The target is a bacterial ChrR-like cupin domain-containing protein, and the chain shown may be just one domain of it.

Target sequence: MLSPTDSIVFSNLLEKAVTLRNSDEWDEFRPGVTAHWLYHEDGDGPSAVLLRYQPGARVTEHEHVGYEHMFVLDGDQFDEHGSYPAGSFVVNPPGTCHSPGSVGGCVALLIYERAVRFIDEP

The binder is a nanobody (VHH), whose binding loops are called CDR1, CDR2 and CDR3. Numbering is sequential along each chain.

Starting nanobody: QVQLQESGGGLVQPGGSLRLSCAASGDTSSIIVMGWYRQSPGKQRELVATINDLGYTYHVYSVKGRFTISRENAKNAWYLQMNSLKPEDTGVYYCHAIIKGQGESWGQGTQVTVSS

Modelled complex:
């Protein structure tokens, strides 16, 4: 157990994105998208997660309640605002909405201040 | 506003081939994703294949190895080469695009019929 004075370190994320992409070490998240949680508080608090989009996957429109930071580690992601190859860093401020997807599949690091709110779900 | 027009549909025997074309006009400089969907009567449109402005492609499992999506570099056009056609491929095929800052655009559809 890490003490309150210590950082939590997740090494080798670039390599992990590649080596885990075809593994079964992922939890369900959305249709065509799975998650490998780095940390996750209950409710709508902060979290960091690796998301894996299958080729052709699209996530339904959602609103960012807090800041969302996204770094594409492998593959490609898109939304209504552009295309994001590996190495892209995208900042989604509170109040913005989008419906992201991936054509070739991707693994991305997501850092959420708050859980997103899906427009079509309670 | 981007406008999309399909061509190349028709009647073909099982095992035959067709090439669908989609021509885009209007403000086409910002097309992010290009694709093809199909629809059987009474069903929702389903994805067939996509290609993005980075060159990644995706084909649904039922057409993989038989259909190939492509785009022409100097033109606002993309294609679906359909080989080894089956009766199950019958439907209306729609071209589709996602345009930066404008959302999604759809063509009017072209009929593909695969029958003996």
């Amino acid at each position: 157990m890490l003490s309150p004075t210590d950082s939590i370190v997740f090494s080798n994320l670039l390599e992990k994105a590649v080596t885990l992409r075809n593994s079964d070490e992922w939890d369900e998240f959305r249709p065509g998208v799975t998650a490998h949680w780095l940390y996750h508080e209950d409710g709508d608090g902060p979290s960091a997660v690796l998301l894996r989009y299958q080729p052709g996957a699209r996530v339904t429109e959602h609103e960012h309640v807090g800041y969302e930071h996204m770094f594409v580690l492998d593959g490609d992601q898109f939304d209504e605002h552009g295309s994001y190859p590996a190495g892209s860093f995208v900042v989604n401020p509170p109040g913005t909405c989008h419906s992201p997807g991936s054509v070739g599949g991707c693994v991305a690091l997501l850092i959420y201040e708050r859980a997103v709110r899906f427009i079509d779900e309670p | 506003q981007v406008q999309l027009q399909e061509s190349g549909g028709g009647l073909v025997q099982p095992g035959g081939s067709l090439r669908l074309s989609c021509a885009a006009s209007g403000d086409t400089s910002s097309i992010i994703v290009m694709g093809w969907y199909r629809q059987s009567p009474g069903k929702q449109r389903e994805l067939v294949a996509t290609i993005n402005d980075l060159g990644y492609t995706y084909h649904v499992y039922s057409v993989k190895g038989r259909f190939t999506i492509s785009r022409e570099n100097a033109k606002n056009a993309w294609y679906l080469q359909m080989n080894s056609l089956k009766p199950e491929d019958t439907g209306v095929y729609y071209c589709h695009a996602i345009i930066k800052g404008q959302g999604e655009s759809w063509g009017q559809g072209t009929q593909v019929t695969v029958s003996s």

The site on the target combines strand residues (D76, F78, D79 and G82 to P85) with loop residues (P55, G56, R58, G75, E80, H81 and S102 to G104). All structures and binding effects described here are computed predictions, with no experimental measurement behind them. Each variant is built from the best design so far and compared with it.

## Glutamate at 50

Problem: What does T to E at position 50, in the binder's CDR2, do?

Solution: Predicted binding is stronger. T50 only grazes target V103, whereas E50 packs against it and forms a salt bridge with target R58. Binder E104 gives up its own bridge to R58, and binder I32 gains contact with target F78. The benefit plausibly comes from one side chain serving both a charged and a nonpolar neighbor. E50 is carried forward.

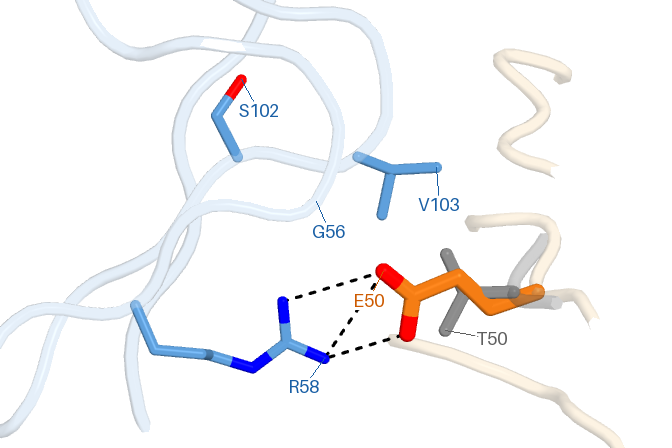
T to E at position 50, with the old side chain in gray, the new one in orange and target residues, including R58 and V103, in blue. Only one of the repeated predictions is pictured each time, with dashes for its possible hydrogen bonds; the description keeps to bonds found in a majority of the models.

## Tryptophan at 98

Problem: How does the design fare with I to W at position 98, in CDR3?

Solution: The predicted effect is negative. I98 packs against target F78, and W98 keeps that contact while also reaching target E80. The large, rigid ring may fit less comfortably despite touching more of the target. I98 stays.

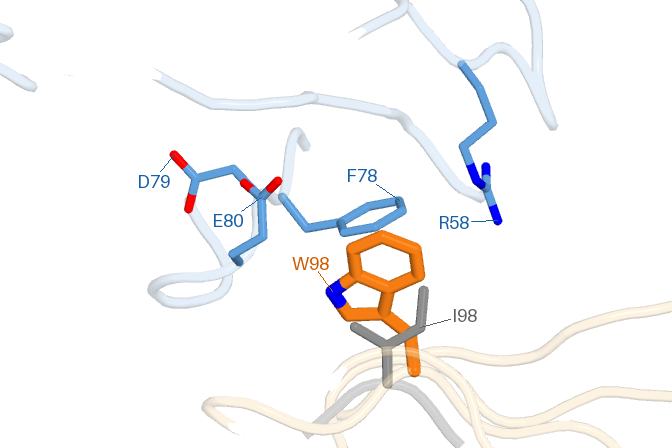
I to W at position 98, near target F78 and E80.

## Aspartate at 50

Problem: What happens with E to D at position 50, a shorter acid in CDR2?

Solution: Predicted binding weakens. Like E50, D50 bridges to target R58 and packs on target V103, and binder I32 adds a contact with target S83. With nothing lost, the contacts do not explain the decline. E50 is retained.

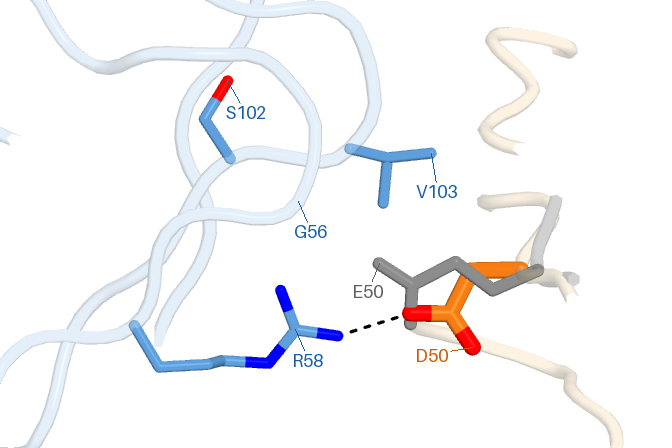
E to D at position 50, with target R58 and V103.

## Phenylalanine at 54

Problem: What follows from L to F at position 54, in CDR2?

Solution: Predicted binding is much weaker. L54 rests against target S83 and P85, but the variant cannot be placed reliably on the target, so its contacts are unknown. A flat ring may suit this surface less well than branched leucine, which stays.

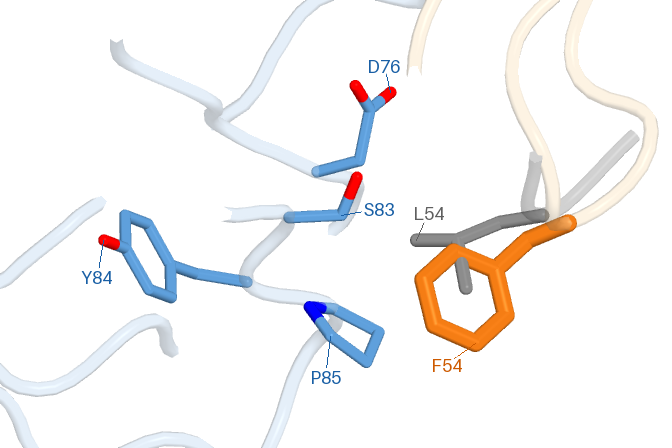
L to F at position 54, beside target S83 and P85.

## Histidine at 100

Problem: Does K to H at position 100, in CDR3, make a difference?

Solution: Predicted binding is about the same. Both side chains pack on target H81, and H100 also hydrogen-bonds to its backbone, while binder I32 picks up target E80 and H81. These additions bring no net gain, and the design keeps K100.

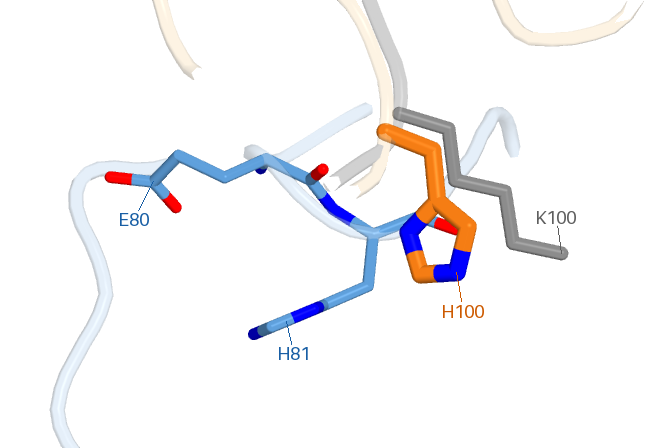
K to H at position 100, next to target E80 and H81.

## Asparagine at 101

Problem: What comes of G to N at position 101, in CDR3?

Solution: The predicted effect is positive. G101 makes a backbone-to-backbone hydrogen bond with target E80. N101 preserves it and adds a hydrogen bond to target H81. The small amide, able to donate or accept hydrogen bonds, seems a good partner for that histidine. N101 joins E50 in the best design so far.

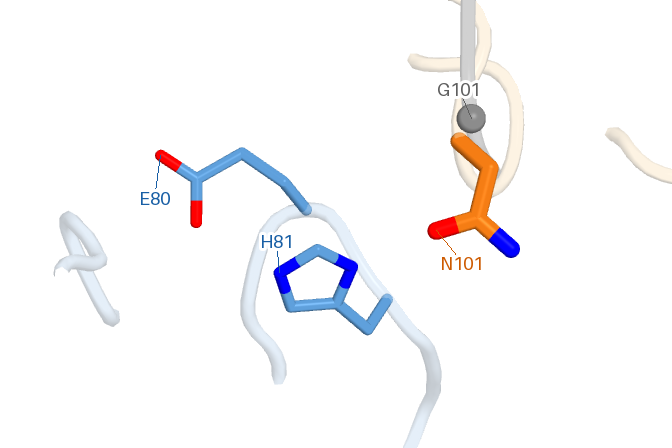
G to N at position 101, with target E80 and H81.

## Methionine at 58

Problem: How does Y to M at position 58, in the binder's CDR2, turn out?

Solution: The predicted effect is neutral. M58 covers the same target residues as Y58, namely P55, G56 and V103. This patch appears to need nonpolar surface without requiring a ring or a hydroxyl. Y58 remains.

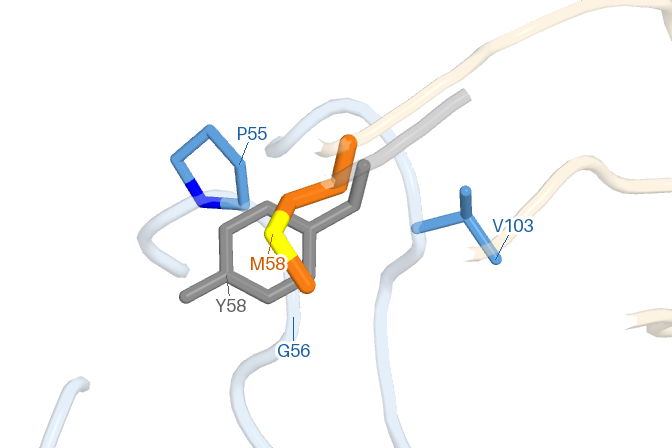
Y to M at position 58, against target P55, G56 and V103.

## Valine at 98

Problem: What is the effect of I to V at position 98, in CDR3?

Solution: Predicted binding is weaker. I98 packs against target F78, but valine, one carbon smaller, only brushes it. Since tryptophan also does worse, the position probably needs a close match in size and shape. I98 is kept.

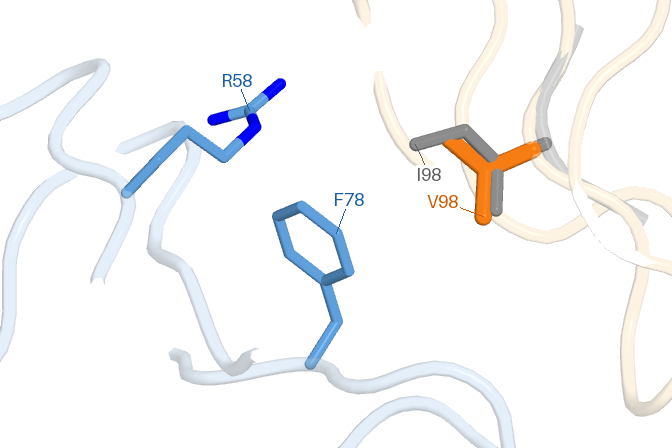
I to V at position 98, near target R58 and F78.

## Proline at 98

Problem: What does I to P at position 98 do in CDR3?

Solution: The predicted effect is strongly negative. The packing of I98 on target F78 disappears, and P98 has no lasting contact with the target, although binder I32 gains one with target E80. Proline also restricts the backbone and lacks an amide hydrogen, so it may distort the base of CDR3. I98 stays.

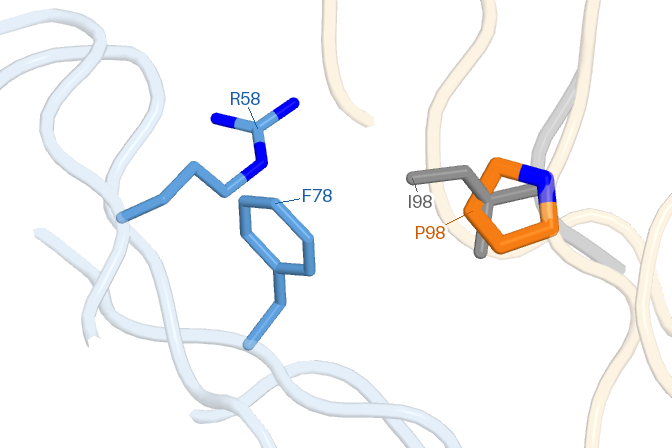
I to P at position 98, near target R58 and F78.

## Tyrosine at 50

Problem: How does the design respond to E to Y at position 50, in CDR2?

Solution: Predicted binding is far weaker. E50 pairs with target R58 and packs on target V103, whereas the variant yields no trustworthy binding arrangement. Tyrosine removes the charge and adds a bulky ring, which may crowd this part of the interface. E50 is retained.

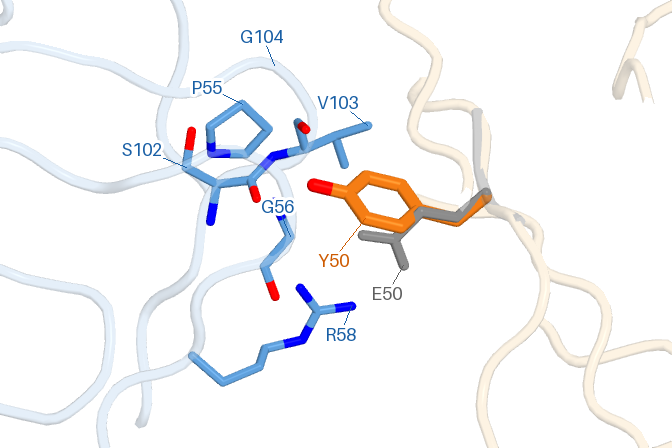
E to Y at position 50, with the variant laid onto the earlier design's pose near target R58 and V103.

## Glycine at 32

Problem: What happens with I to G at position 32, in CDR1?

Solution: There is a large negative predicted effect. I32 lies against target F78 and G82, and with glycine the position of the nanobody on the target becomes uncertain. Removing the side chain probably costs nonpolar packing and may also loosen the loop. I32 stays.

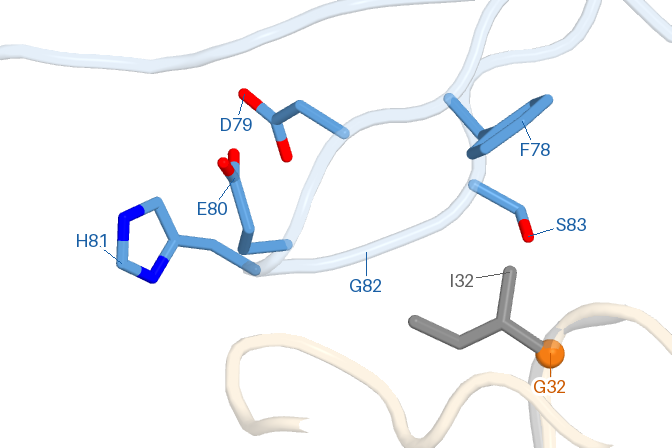
I to G at position 32, with the variant laid onto the earlier design's pose near target F78 and G82.

## Aspartate at 50, with N101

Problem: What does E to D at position 50 do now that the binder carries N101?

Solution: Predicted binding is weaker here too. D50 still packs on target V103, but this time it lacks the salt bridge that E50 makes with target R58. That loss cannot be the whole reason, because the earlier aspartate variant keeps the bridge and also does worse. E50 remains.

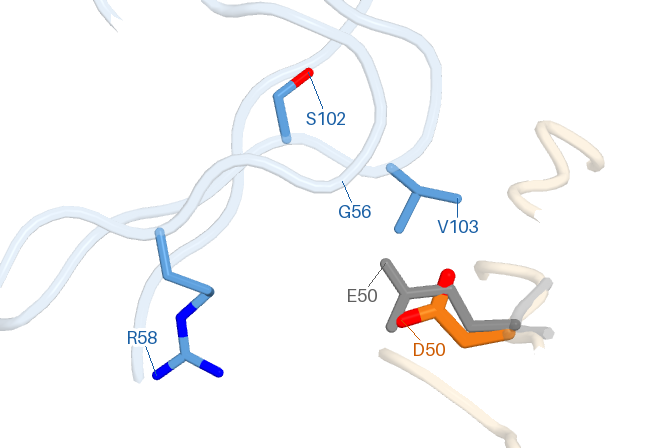
E to D at position 50, beside target R58 and V103.

## Tyrosine at 101

Problem: What results from N to Y at position 101, in CDR3?

Solution: The predicted effect is negative. The backbone hydrogen bond to target E80 survives, but Y101 merely packs against target H81 where N101 hydrogen-bonds to it. Binder I32 also loses contact with target F78. Together with the glycine comparison, this suggests that the bond to H81 is useful. N101 is kept.

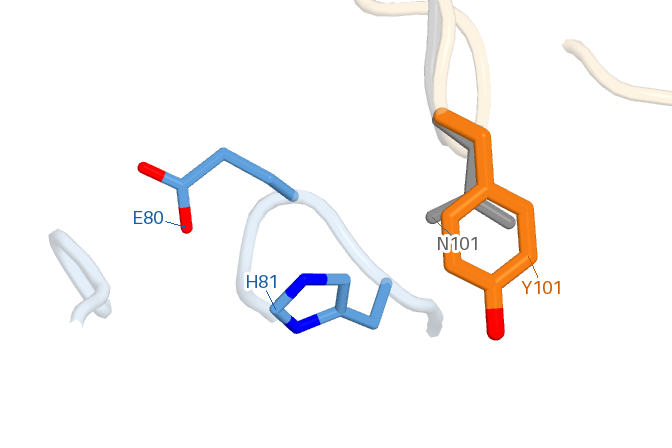
N to Y at position 101, with target E80 and H81.

## Serine at 52

Problem: How does N to S at position 52, in CDR2, affect the design?

Solution: Predicted binding strengthens. N52 hydrogen-bonds to target D76 and packs on target V103, while S52 keeps only the packing. The contacts do not account for the gain, though a smaller side chain might let CDR2 settle more easily. S52 is carried forward with E50 and N101.

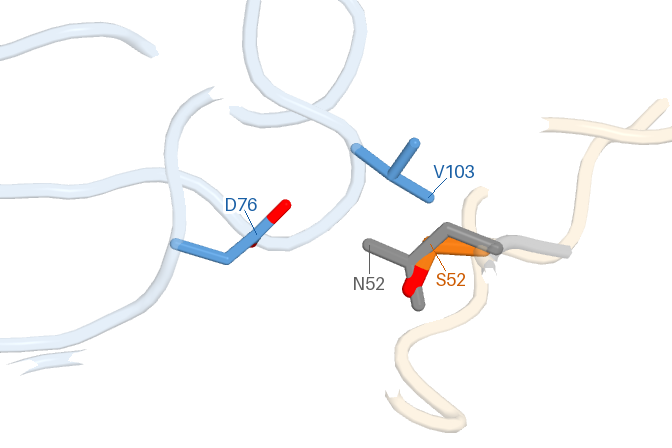
N to S at position 52, between target D76 and V103.

## Valine at 57

Problem: Does T to V at position 57, in CDR2, matter?

Solution: Predicted binding is essentially unchanged. T57 skims target V103 and G104, and V57 skims only V103. With so little contact, exchanging a hydroxyl for a methyl group seems to count for little. T57 stays.

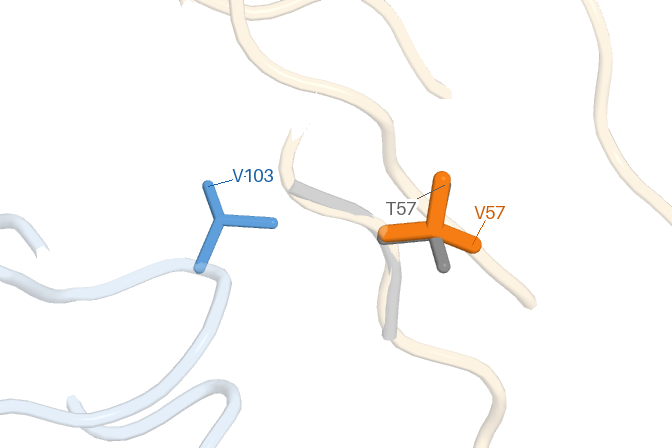
T to V at position 57, near target V103.

## Leucine at 50

Problem: What comes of E to L at position 50, in CDR2?

Solution: The predicted effect is about neutral. L50 keeps the packing on target V103 but cannot form the salt bridge with target R58. Binder E104 takes over that bridge, and binder I32 gains target S83. These shifts may compensate, which suggests that the partner for R58 need not sit at position 50. The design keeps E50.

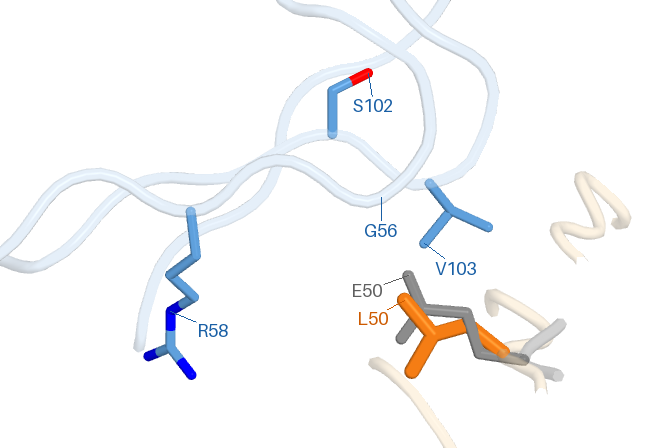
E to L at position 50, with target R58 and V103.

## Aspartate at 104

Problem: What is the effect of E to D at position 104, in the binder's CDR3?

Solution: Predicted binding holds level. With E50 paired to target R58, neither E104 nor D104 makes a persistent contact with the target, which is probably why shortening this acid matters little. E104 remains.

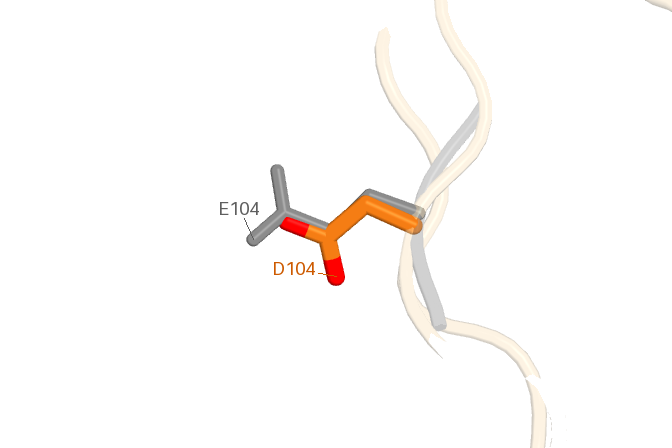
E to D at position 104, with no target residue close enough to be drawn.

## Leucine at 56

Problem: How does Y to L at position 56, in CDR2, turn out?

Solution: Predicted binding is weaker. Y56 spreads across target G75, D76, V103 and G104, whereas L56 reaches only D76 and G104. Glycines leave their backbone exposed, and a broad ring likely covers such a surface better. Y56 is retained.

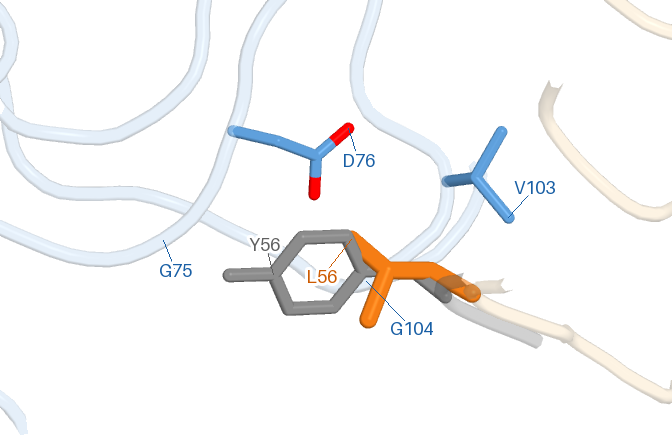
Y to L at position 56, against target G75, D76, V103 and G104.

## Phenylalanine at 54, with S52 and N101

Problem: What does L to F at position 54 do in a binder that now carries S52 and N101?

Solution: The predicted effect is negative, though less so than before. This time F54 can be placed, and it packs on target S83 and P85 just as L54 does. The contacts leave the difference unexplained, but both comparisons favor leucine, which stays.

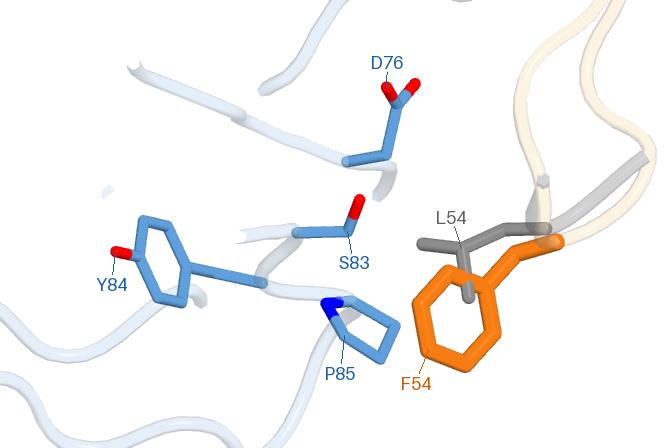
L to F at position 54, next to target S83 and P85.

## What the target wants from a binder

The best design overall carries three substitutions: T to E at position 50, N to S at position 52 and G to N at position 101. Its predicted binding is much stronger than that of the starting nanobody, and its interface is modelled with confidence.

Final nanobody: QVQLQESGGGLVQPGGSLRLSCAASGDTSSIIVMGWYRQSPGKQRELVAEISDLGYTYHVYSVKGRFTISRENAKNAWYLQMNSLKPEDTGVYYCHAIIKNQGESWGQGTQVTVSS

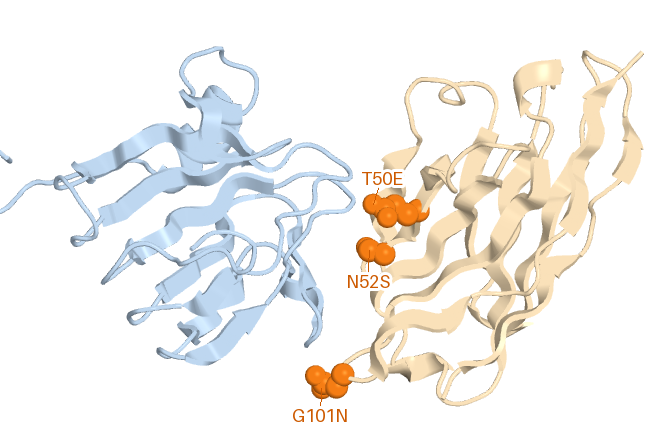
The whole final complex, with the target in pale blue, the binder in pale orange and the side chains that differ from the start as orange spheres.

The predictions favor close nonpolar packing around target F78 and V103. Binder I32 and I98 meet F78, and V33, which is never varied, touches both. Around V103, binder position 56 does better with a broad tyrosine ring than with leucine, position 58 accepts tyrosine or methionine, and position 52 prefers small serine to asparagine. Leucine at binder position 54 suits target S83 and P85.

Among polar contacts, the predictions favor glutamate at binder position 50 facing target R58, although leucine does about as well, with binder E104 supplying the bridge. They also favor asparagine at 101, hydrogen-bonded to target H81 and, through its backbone, to target E80. Binder D53 hydrogen-bonds to target S83, but its contribution is untested. The substitutions tried at binder positions 57, 100 and 104 make little difference.

The predictions argue against aromatic rings at binder positions 50, 54, 98 and 101, aspartate at 50, glycine at 32, and valine or proline at 98. They also caution against judging a design by added contacts alone, since tryptophan at 98 touches more and fares worse, while serine at 52 gives up a hydrogen bond and fares better.